# Designing an antibody Fv against a Ruminococcus DUF2577 family protein

Target, a DUF2577 family protein from Ruminococcus (possibly one domain of it): MSDASSIKALFQSLIPSQLSIITARVTSASPLKCVSCNNEKLQISSGSLIVPNHLKKHTETVNFFIDNKNYKDVKMTIDSSLKVNDIVLLLYLEQKSKFLVIGKGG

Starting Fv, with heavy (H:) and light (L:) chains each numbered sequentially: VH: EVQLQESGPSLVKPSQTLSLTCSVTGDSVTSDDWSWIRKFPGNKLEYMGYIDDDGDTEYHPSLKSRISITRDTSKNQYYLQLNSVTTEDTATYYCASNTGDVWGAGTTVTVSS VL: DIVLTQSPATLSVTPGDSVSLSCRASQSILNILHWYQQKSHESPRLLIKYANKLESGIPSRFSGSGSGTDFTLSINSVETEDFGMYFCQQGFNQPLTFGGGTKLEIK

Predicted starting complex, target first:
């Protein structure tokens, strides 16, 4: 793995050969639960899901310019939280025996 | 070569706290995820939980109110603490890498008055 | 919790026999099913990961198959060192769970 981006290459090497990424539908938002889009009997419990911070309600510090006024270091609340029926992409993390939510589908 | 070794008491009285140590050699305790597994009389295995490379933990829900897994990076060890034990906690306790490819030899703990 | 049911509970065989051990999951776990061997007075040893991936150093007489809910560990021509307990374990959902085990014993 000498020339690969080391963090990305490491994650890819940890995926089982038969499970790269799976597509799932959110069935409950709190607690978070999913089912595979390909098999509704394949249920993934909240303890097995890792949600990155950007897919939770969080704050960002931003700068913007409105009406000829400069606003700096403004805290903005972003709510990209997962909702029931959202489609998510899941990556299995071998060392943790958990699925990482890597993004929303649509 | 990674090696794991459990240490701790072989006898603990009911209502006391069971404390076990896993010594890790050949790898840093911060470079992997490490688990505790126990085997009851009758050959039933239970996955108790793990501590990850960031120090975050995951516990079996039935144990969550009384289990603690911690680590000491300077000693290259991680620990199991199980509070308020009963005779039902009598088992052989193993430390293992969370991927299951390295196990300690196990230590038998009896909970008895 | 995902229940893993292993059968038979005990399997008595003569060295040289070929055997199959069953593990059935209470829901689909894809291929995230691992097999361990535990001999008397030893710690568990990982044999197979992800249903069919033989671990390094494990003899080729061991093989695994299955996906979804039904999994099989096969031992082609059992040797005397193979007697002991065999456990399946799922890594699909927390809490991680083990099967009840199959004891492989002589005769």
């Amino acid at each position: 793995m000498s020339d690969a981006s080391s963090i990305k290459a490491l994650f890819q090497s940890l995926i089982p050969s038969q499970l790269s990424i799976i597509t799932a539908r959110v069935t409950s938002a709190s607690p978070l639960k999913c089912v595979s889009c390909n098999n509704e009997k394949l249920q993934i419990s909240s303890g097995s899901l890792i949600v990155p911070n950007h897919l939770k309600k969080h704050t960002e510090t931003v700068n913007f310019f409105i009406d000829n006024k400069n606003y700096k270091d403004v805290k903005m609340t972003i709510d990209s939280s997962l909702k029931v029926n959202d489609i998510v992409l899941l990556l299995y993390l071998e060392q943790k025996s958990k699925f990482l939510v890597i993004g929303k589908g649509g | 070569e990674v090696q794991l070794q459990e240490s701790g008491p072989s006898l603990v009285k009911p209502s006391q706290t069971l404390s076990l140590t896993c010594s890790v050699t050949g790898d840093s305790v911060t470079s992997d995820d490490w688990s505790w597994i126990r085997k009851f009389p009758g050959n039933k295995l239970e996955y108790m939980g793990y501590i990850d490379d960031d120090g975050d933990t995951e516990y079996h829900p039935s144990l969550k109110s009384r289990i603690s897994i911690t680590r000491d990076t300077s000693k290259n060890q991680y620990y199991l603490q199980l509070n308020s034990v009963t005779t039902e906690d009598t088992a052989t306790y193993y430390c293992a890498s969370n991927t299951g490819d390295v196990w300690g030899a196990g230590t038998t703990v009896t909970v008895s008055s | 919790d995902i229940v893993l049911t292993q059968s038979p509970a005990t399997l008595s065989v003569t060295p040289g026999d070929s055997v199959s051990l069953s593990c059935r999951a209470s829901q689909s776990i894809l291929n995230i099913l691992h097999w361990y061997q535990q001999k008397s007075h030893e710690s568990p040893r990982l044999l197979i990961k992800y249903a069919n991936k033989l671990e390094s150093g494990i003899p080729s007489r061991f093989s695994g198959s299955g996906s979804g809910t039904d999994f099989t560990l096969s031992i082609n021509s059992v040797e005397t060192e193979d007697f002991g307990m065999y456990f399946c374990q799922q890594g699909f959902n927390q809490p991680l769970t083990f099967g009840g085990g199959t004891k492989l014993e002589i005769k």

Every structure here, and every gain, loss or tie in binding, is computed rather than measured.

## The light-chain CDR3 loop

Trial 1 combines L:G91M, L:N93Y and L:Q94S, and is predicted to weaken binding greatly relative to the baseline, the best design so far. Originally, L:Gly91 hydrogen-bonds through its backbone to target Tyr92, L:Asn93 bonds to target Gln43, Ser45 and Ser48, and L:Gln94 to Ser48 and Ser97. (Residues without a prefix are always the target's.) The variant has no reliable docked structure. Disruption of this network is plausible, but no single change can be blamed.

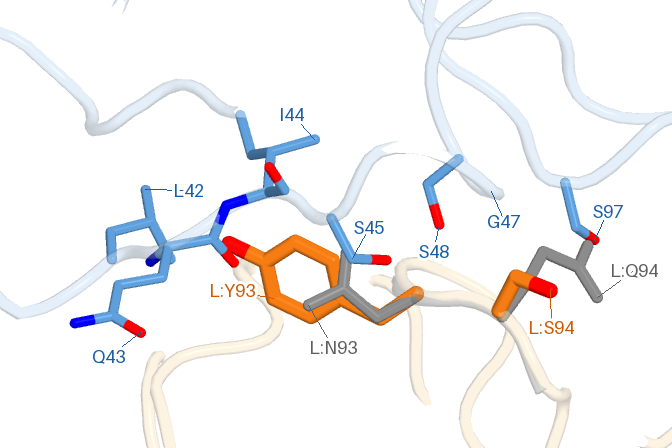
L:N93Y and L:Q94S overlaid on the earlier pose near Gln43, Ser45 and Ser48, with old side chains gray, new ones orange and target residues blue. The close-ups each come from a single predicted structure, whose polar contacts are dashed; the description keeps to bonds found in a majority of the models.

## Around Gln95 and Gln18

Trial 2 makes H:D32H, and the binder appears to match the baseline. H:Asp32 hydrogen-bonds to Gln95, whereas histidine finds no lasting partner. That bond seems dispensable, perhaps because water can satisfy the same polar groups.

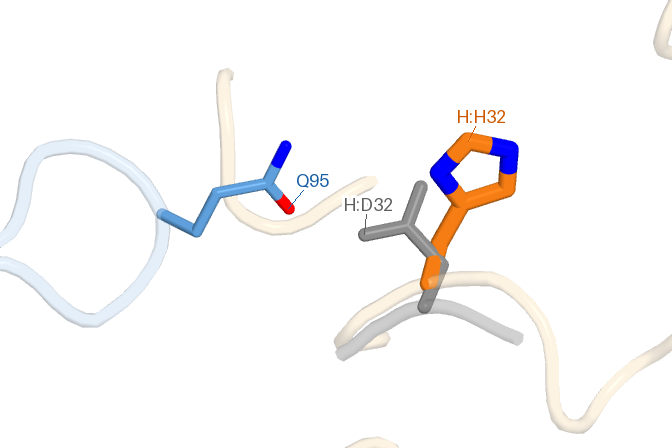
H:D32H beside Gln95.

Trial 3, L:N52T, is likely neutral for binding. Neither asparagine nor threonine touches the target consistently from this CDR-L2 position, so the swap has little to alter.

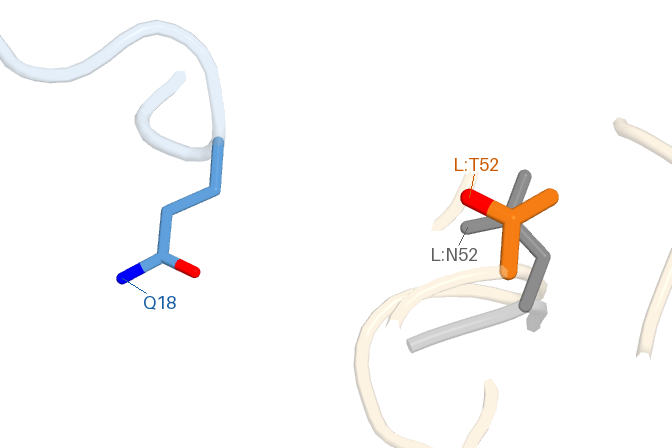
L:N52T with Gln18.

Trial 4 pairs H:T99S with L:N93S, and the prediction is strongly unfavorable. H:Thr99, in CDR-H3, rests against Gln95, and L:Asn93 bonds to Ser48 and the backbones of Gln43 and Ser45. Serine lacks threonine's methyl group and asparagine's reach, so either site could suffer, though the model cannot place the variant well enough to tell.

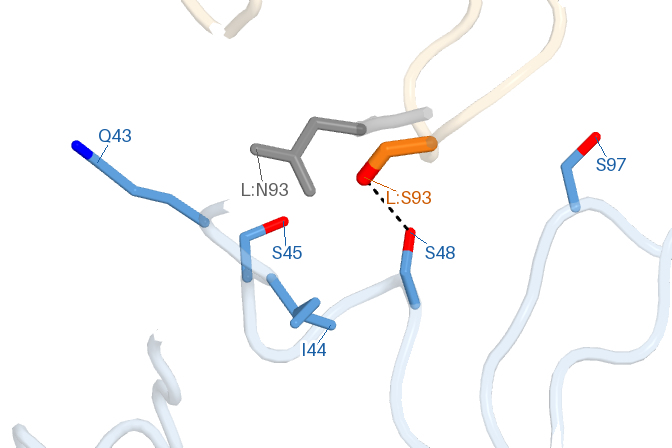
L:N93S near Gln43, Ser45 and Ser48.

## Light-chain packing surfaces

Trial 5 brings L:K53T and L:L96M, and predicted binding drops sharply. L:Lys53 only grazes Ser17, while L:Leu96 lies against Ser97. A flexible methionine may fit there less well than branched leucine, but the variant's placement is uncertain and the contacts leave the large loss unexplained.

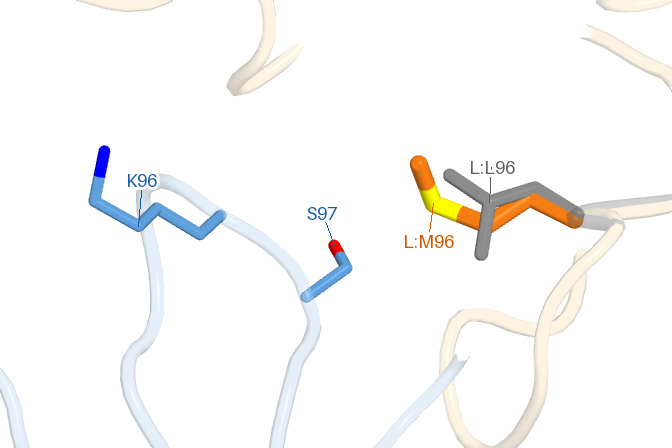
L:L96M overlaid on the earlier pose beside Lys96 and Ser97.

Trial 6, L:N31Y, is predicted to weaken binding severely. L:Asn31 sits in CDR-L1 against Gln18, and with tyrosine no dependable complex emerges. This change stands alone, so the loss belongs to it. The site may have too little room for an aromatic ring.

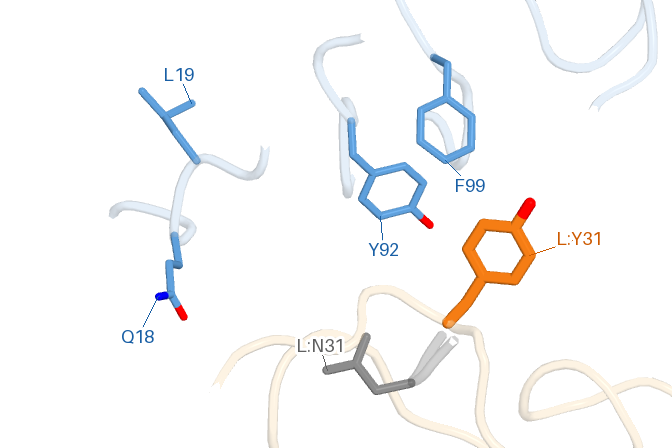
L:N31Y among Gln18, Leu19, Tyr92 and Phe99.

Trial 7 introduces L:Q27M, L:S28G and L:I32V, and the binder appears to fall far below the baseline. L:Gln27 bonds to the Gln43 backbone, L:Ser28 touches Leu42, and L:Ile32 leans on Tyr92. Methionine lacks the amide, glycine loosens the loop and valine offers less surface. Any of these could matter, and the variant docks too uncertainly to distinguish them.

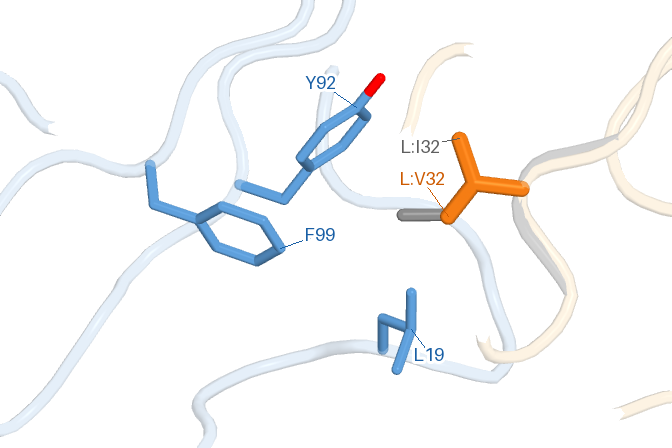
L:I32V overlaid on the earlier pose near Leu19, Tyr92 and Phe99.

## The Leu42 patch and the loop around Ser48

Trial 8, L:L30M with L:Q94Y, is likely beneficial for binding, and both changes enter the baseline. L:Met30 keeps leucine's hydrophobic contact with Leu42. L:Gln94 touched Gly47 and Lys98, and L:Tyr94 extends that coverage to Ser48 and Ser97. It keeps the backbone bond to Ser48 and bonds to the main chain of Lys96 instead of Ser97. Meanwhile, H:Tyr50 gives up its bond to the Lys96 backbone and settles against Lys98. A broad ring with a polar tip plausibly suits this surface, although neither change is tested alone.

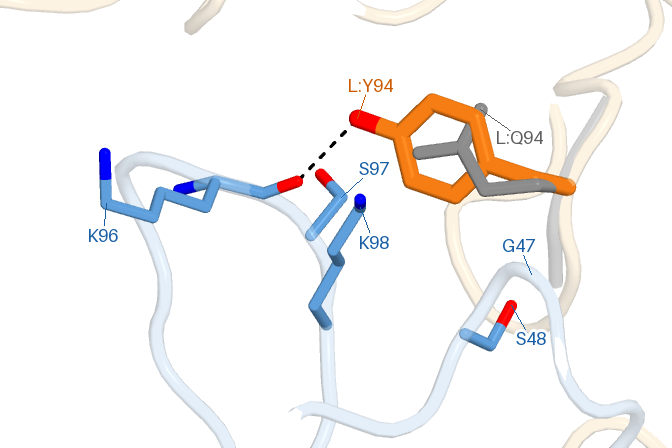
L:Q94Y with Gly47, Ser48, Lys96, Ser97 and Lys98.

Trial 9 makes L:F92L, which is computed to be favorable and is carried forward. L:Phe92 touched Leu42, Ile44 and Phe99. L:Leu92 loses Ile44 but gains a backbone hydrogen bond to Ser48. Nearby, L:Ser28 forms new bonds to Asn39 and the Lys41 backbone, while H:Asp33 loses contact with Gln95. The smaller side chain may let the light-chain loops seat better while still covering the hydrophobic patch.

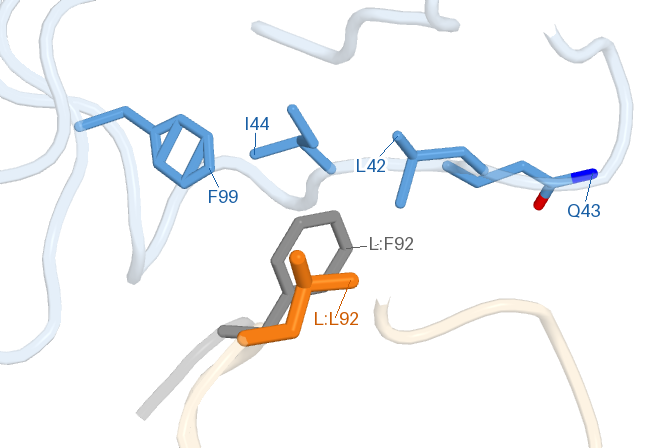
L:F92L among Leu42, Gln43, Ile44 and Phe99.

## Lys96 and its neighbors

Trial 10 combines H:D33E, H:T99R and L:L92I, and predicted binding moves down. H:Glu33 keeps the salt bridge to Lys96 and adds packing against it, H:Arg99 still touches Gln95, and L:Ile92 repeats leucine's contacts. These contacts do not explain the decline. Strain, or an added positive charge near the target's lysines, could contribute.

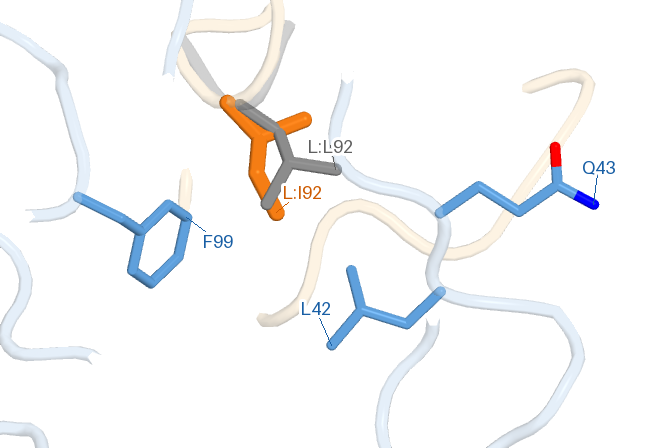
L:L92I near Leu42, Gln43 and Phe99.

Trial 11, H:N98H, is predicted to leave binding about unchanged and is not kept. In the baseline, H:Asn98 only brushes Gln95 and Lys96, whereas histidine lies against Lys96 and bonds to its backbone. However, the H:Asp52 salt bridge to Lys96 disappears, as does the packing of H:Tyr50 on Lys98 and L:Leu96 on Ser97. Gains and losses seem to cancel.

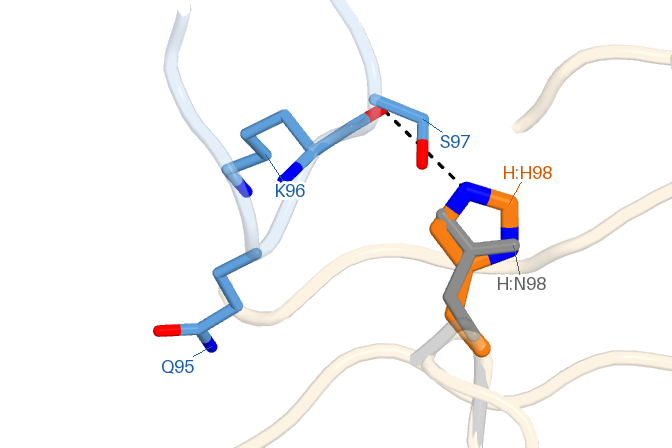
H:N98H beside Gln95, Lys96 and Ser97.

Trial 12 makes H:D52N, H:D53A and L:G91D, and the binder appears to underperform the baseline badly. Both CDR-H2 aspartates form salt bridges with Lys96, which neutral replacements cannot do. L:Gly91, whose backbone bonds to Tyr92, acquires a negative charge. Stripping the lysine's partners is a reasonable suspect, but no trustworthy structure results and the light-chain change may share the blame.

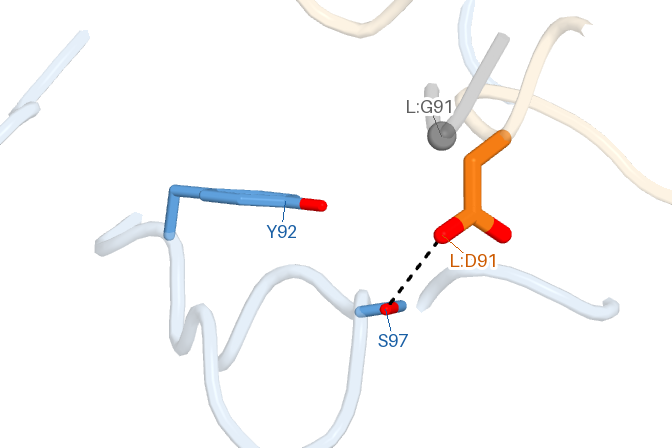
L:G91D near Tyr92 and Ser97.

## The target's serines and Tyr92

Trial 13 joins H:N98H with L:G91R and L:N93D. The set is likely beneficial for binding and becomes the baseline. L:Arg91 preserves glycine's backbone bond to Tyr92 and adds packing and a hydrogen bond to Ser97. L:Asp93 gives up asparagine's bond to Gln43 but keeps Ile44 and the Ser45 backbone, and it bonds to the side chains of Ser45 and Ser48. Carboxylates are good acceptors for serine hydroxyls.

H:His98 again rests on Lys96, while H:Tyr50 lets go of Lys98 and L:Ser28 stops packing on Lys41. Since H:N98H alone is predicted to be neutral, the light-chain pair probably drives the gain, though its two members cannot be separated.

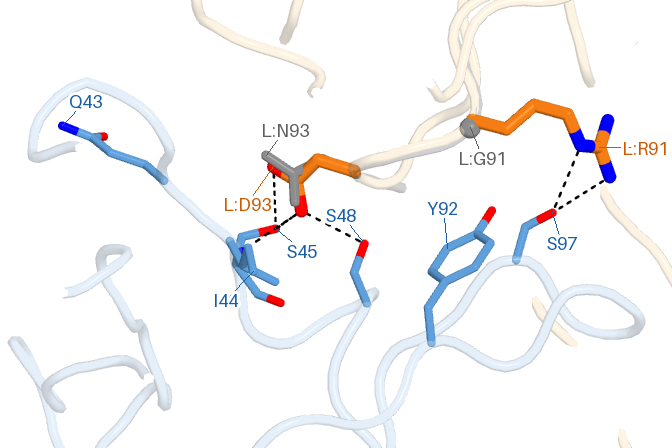
L:N93D and L:G91R with Ser45, Ser48, Tyr92 and Ser97.

Trial 14 applies L:Y50K, L:D93T and L:Y94D, with a strongly unfavorable prediction. L:Lys50 forms a salt bridge with Glu94 but loses tyrosine's contact with Tyr92. L:Asp94 pairs with Lys98 but, of the four residues the ring covered, packs only on Gly47. L:Thr93 retains just the bond to Ser48. Elsewhere, H:Asp52 releases Lys96, though a few other contacts appear. The new ion pairs apparently cannot repay the lost packing and hydrogen bonds.

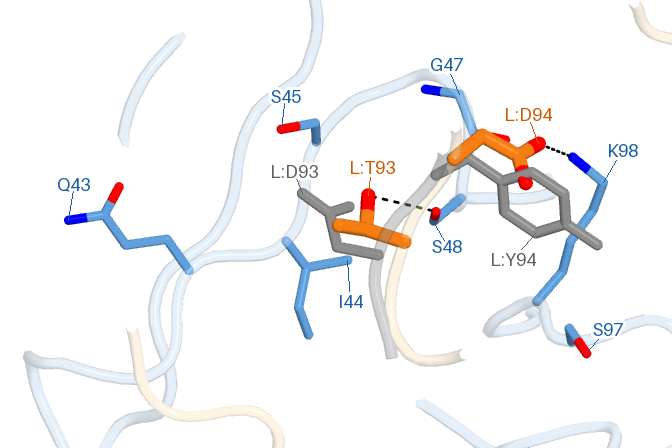
L:Y94D and L:D93T near Ser45, Gly47, Ser48 and Lys98.

Trial 15 pairs H:D52N with L:I32L, and predicted binding declines. H:Asn52 only skims Lys96, where aspartate made a salt bridge. L:Leu32 keeps isoleucine's contact with Tyr92 and adds Phe99. Some contacts form elsewhere, but L:Arg91 stops packing on Ser97 and L:Asp93 on Ile44. The missing charge is a plausible cause, consistent with trial 12, although H:D52N is never isolated.

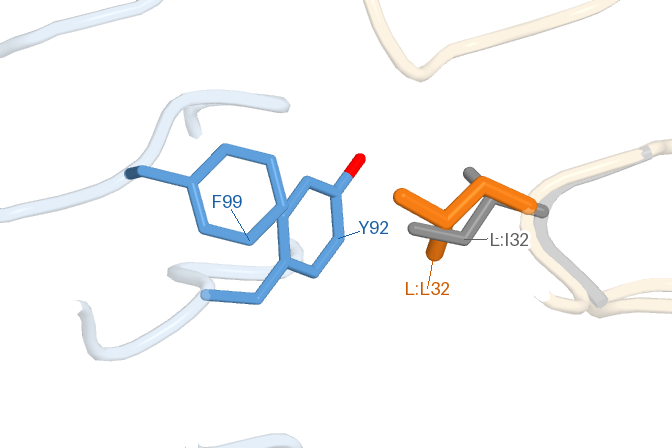
L:I32L beside Tyr92 and Phe99.

## What this target wants from a binder

The best design comes from trial 13 and carries H:N98H, L:L30M, L:G91R, L:F92L, L:N93D and L:Q94Y. It is predicted to bind far better than the start, with moderate confidence in its modelled interface.

Its sequence: VH: EVQLQESGPSLVKPSQTLSLTCSVTGDSVTSDDWSWIRKFPGNKLEYMGYIDDDGDTEYHPSLKSRISITRDTSKNQYYLQLNSVTTEDTATYYCASHTGDVWGAGTTVTVSS VL: DIVLTQSPATLSVTPGDSVSLSCRASQSIMNILHWYQQKSHESPRLLIKYANKLESGIPSRFSGSGSGTDFTLSINSVETEDFGMYFCQQRLDYPLTFGGGTKLEIK

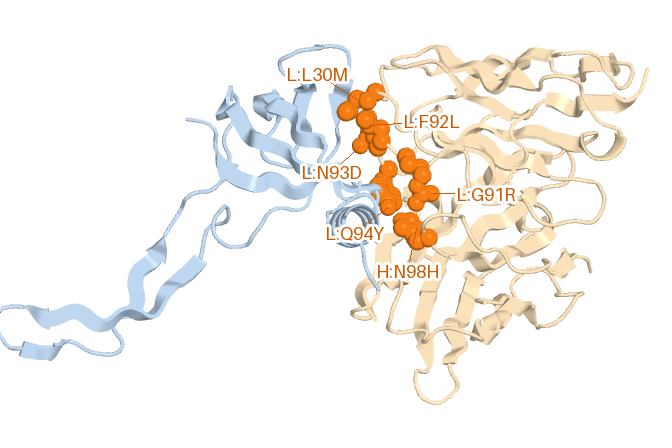
The whole final complex, with the target pale blue, the binder pale orange and the changed side chains as orange spheres.

The predictions favor acidic partners for the target's lysines: H:Asp33, H:Asp52 and H:Asp53 around Lys96, and H:Glu58 at Lys98. They favor aliphatic side chains on the hydrophobic patch, with L:Met30 on Ile22 and Leu42, and L:Leu92 on Leu42 and Phe99. L:Ile32 and L:Tyr50 cover Tyr92.

All the predicted gains involve CDR-L3. Besides leucine at L:92, the favored loop has a long hydrogen-bond donor at L:91 reaching Ser97, a short acceptor at L:93 for Ser45 and Ser48, and a tyrosine at L:94 spanning Gly47 to Lys98. Those three choices are supported only in combination with other changes.

H:32, H:98 and L:52 tolerate the substitutions tried. The predictions argue against tyrosine at L:31 and, less directly, against neutralizing the acids around Lys96 or trading packed tyrosines for salt bridges.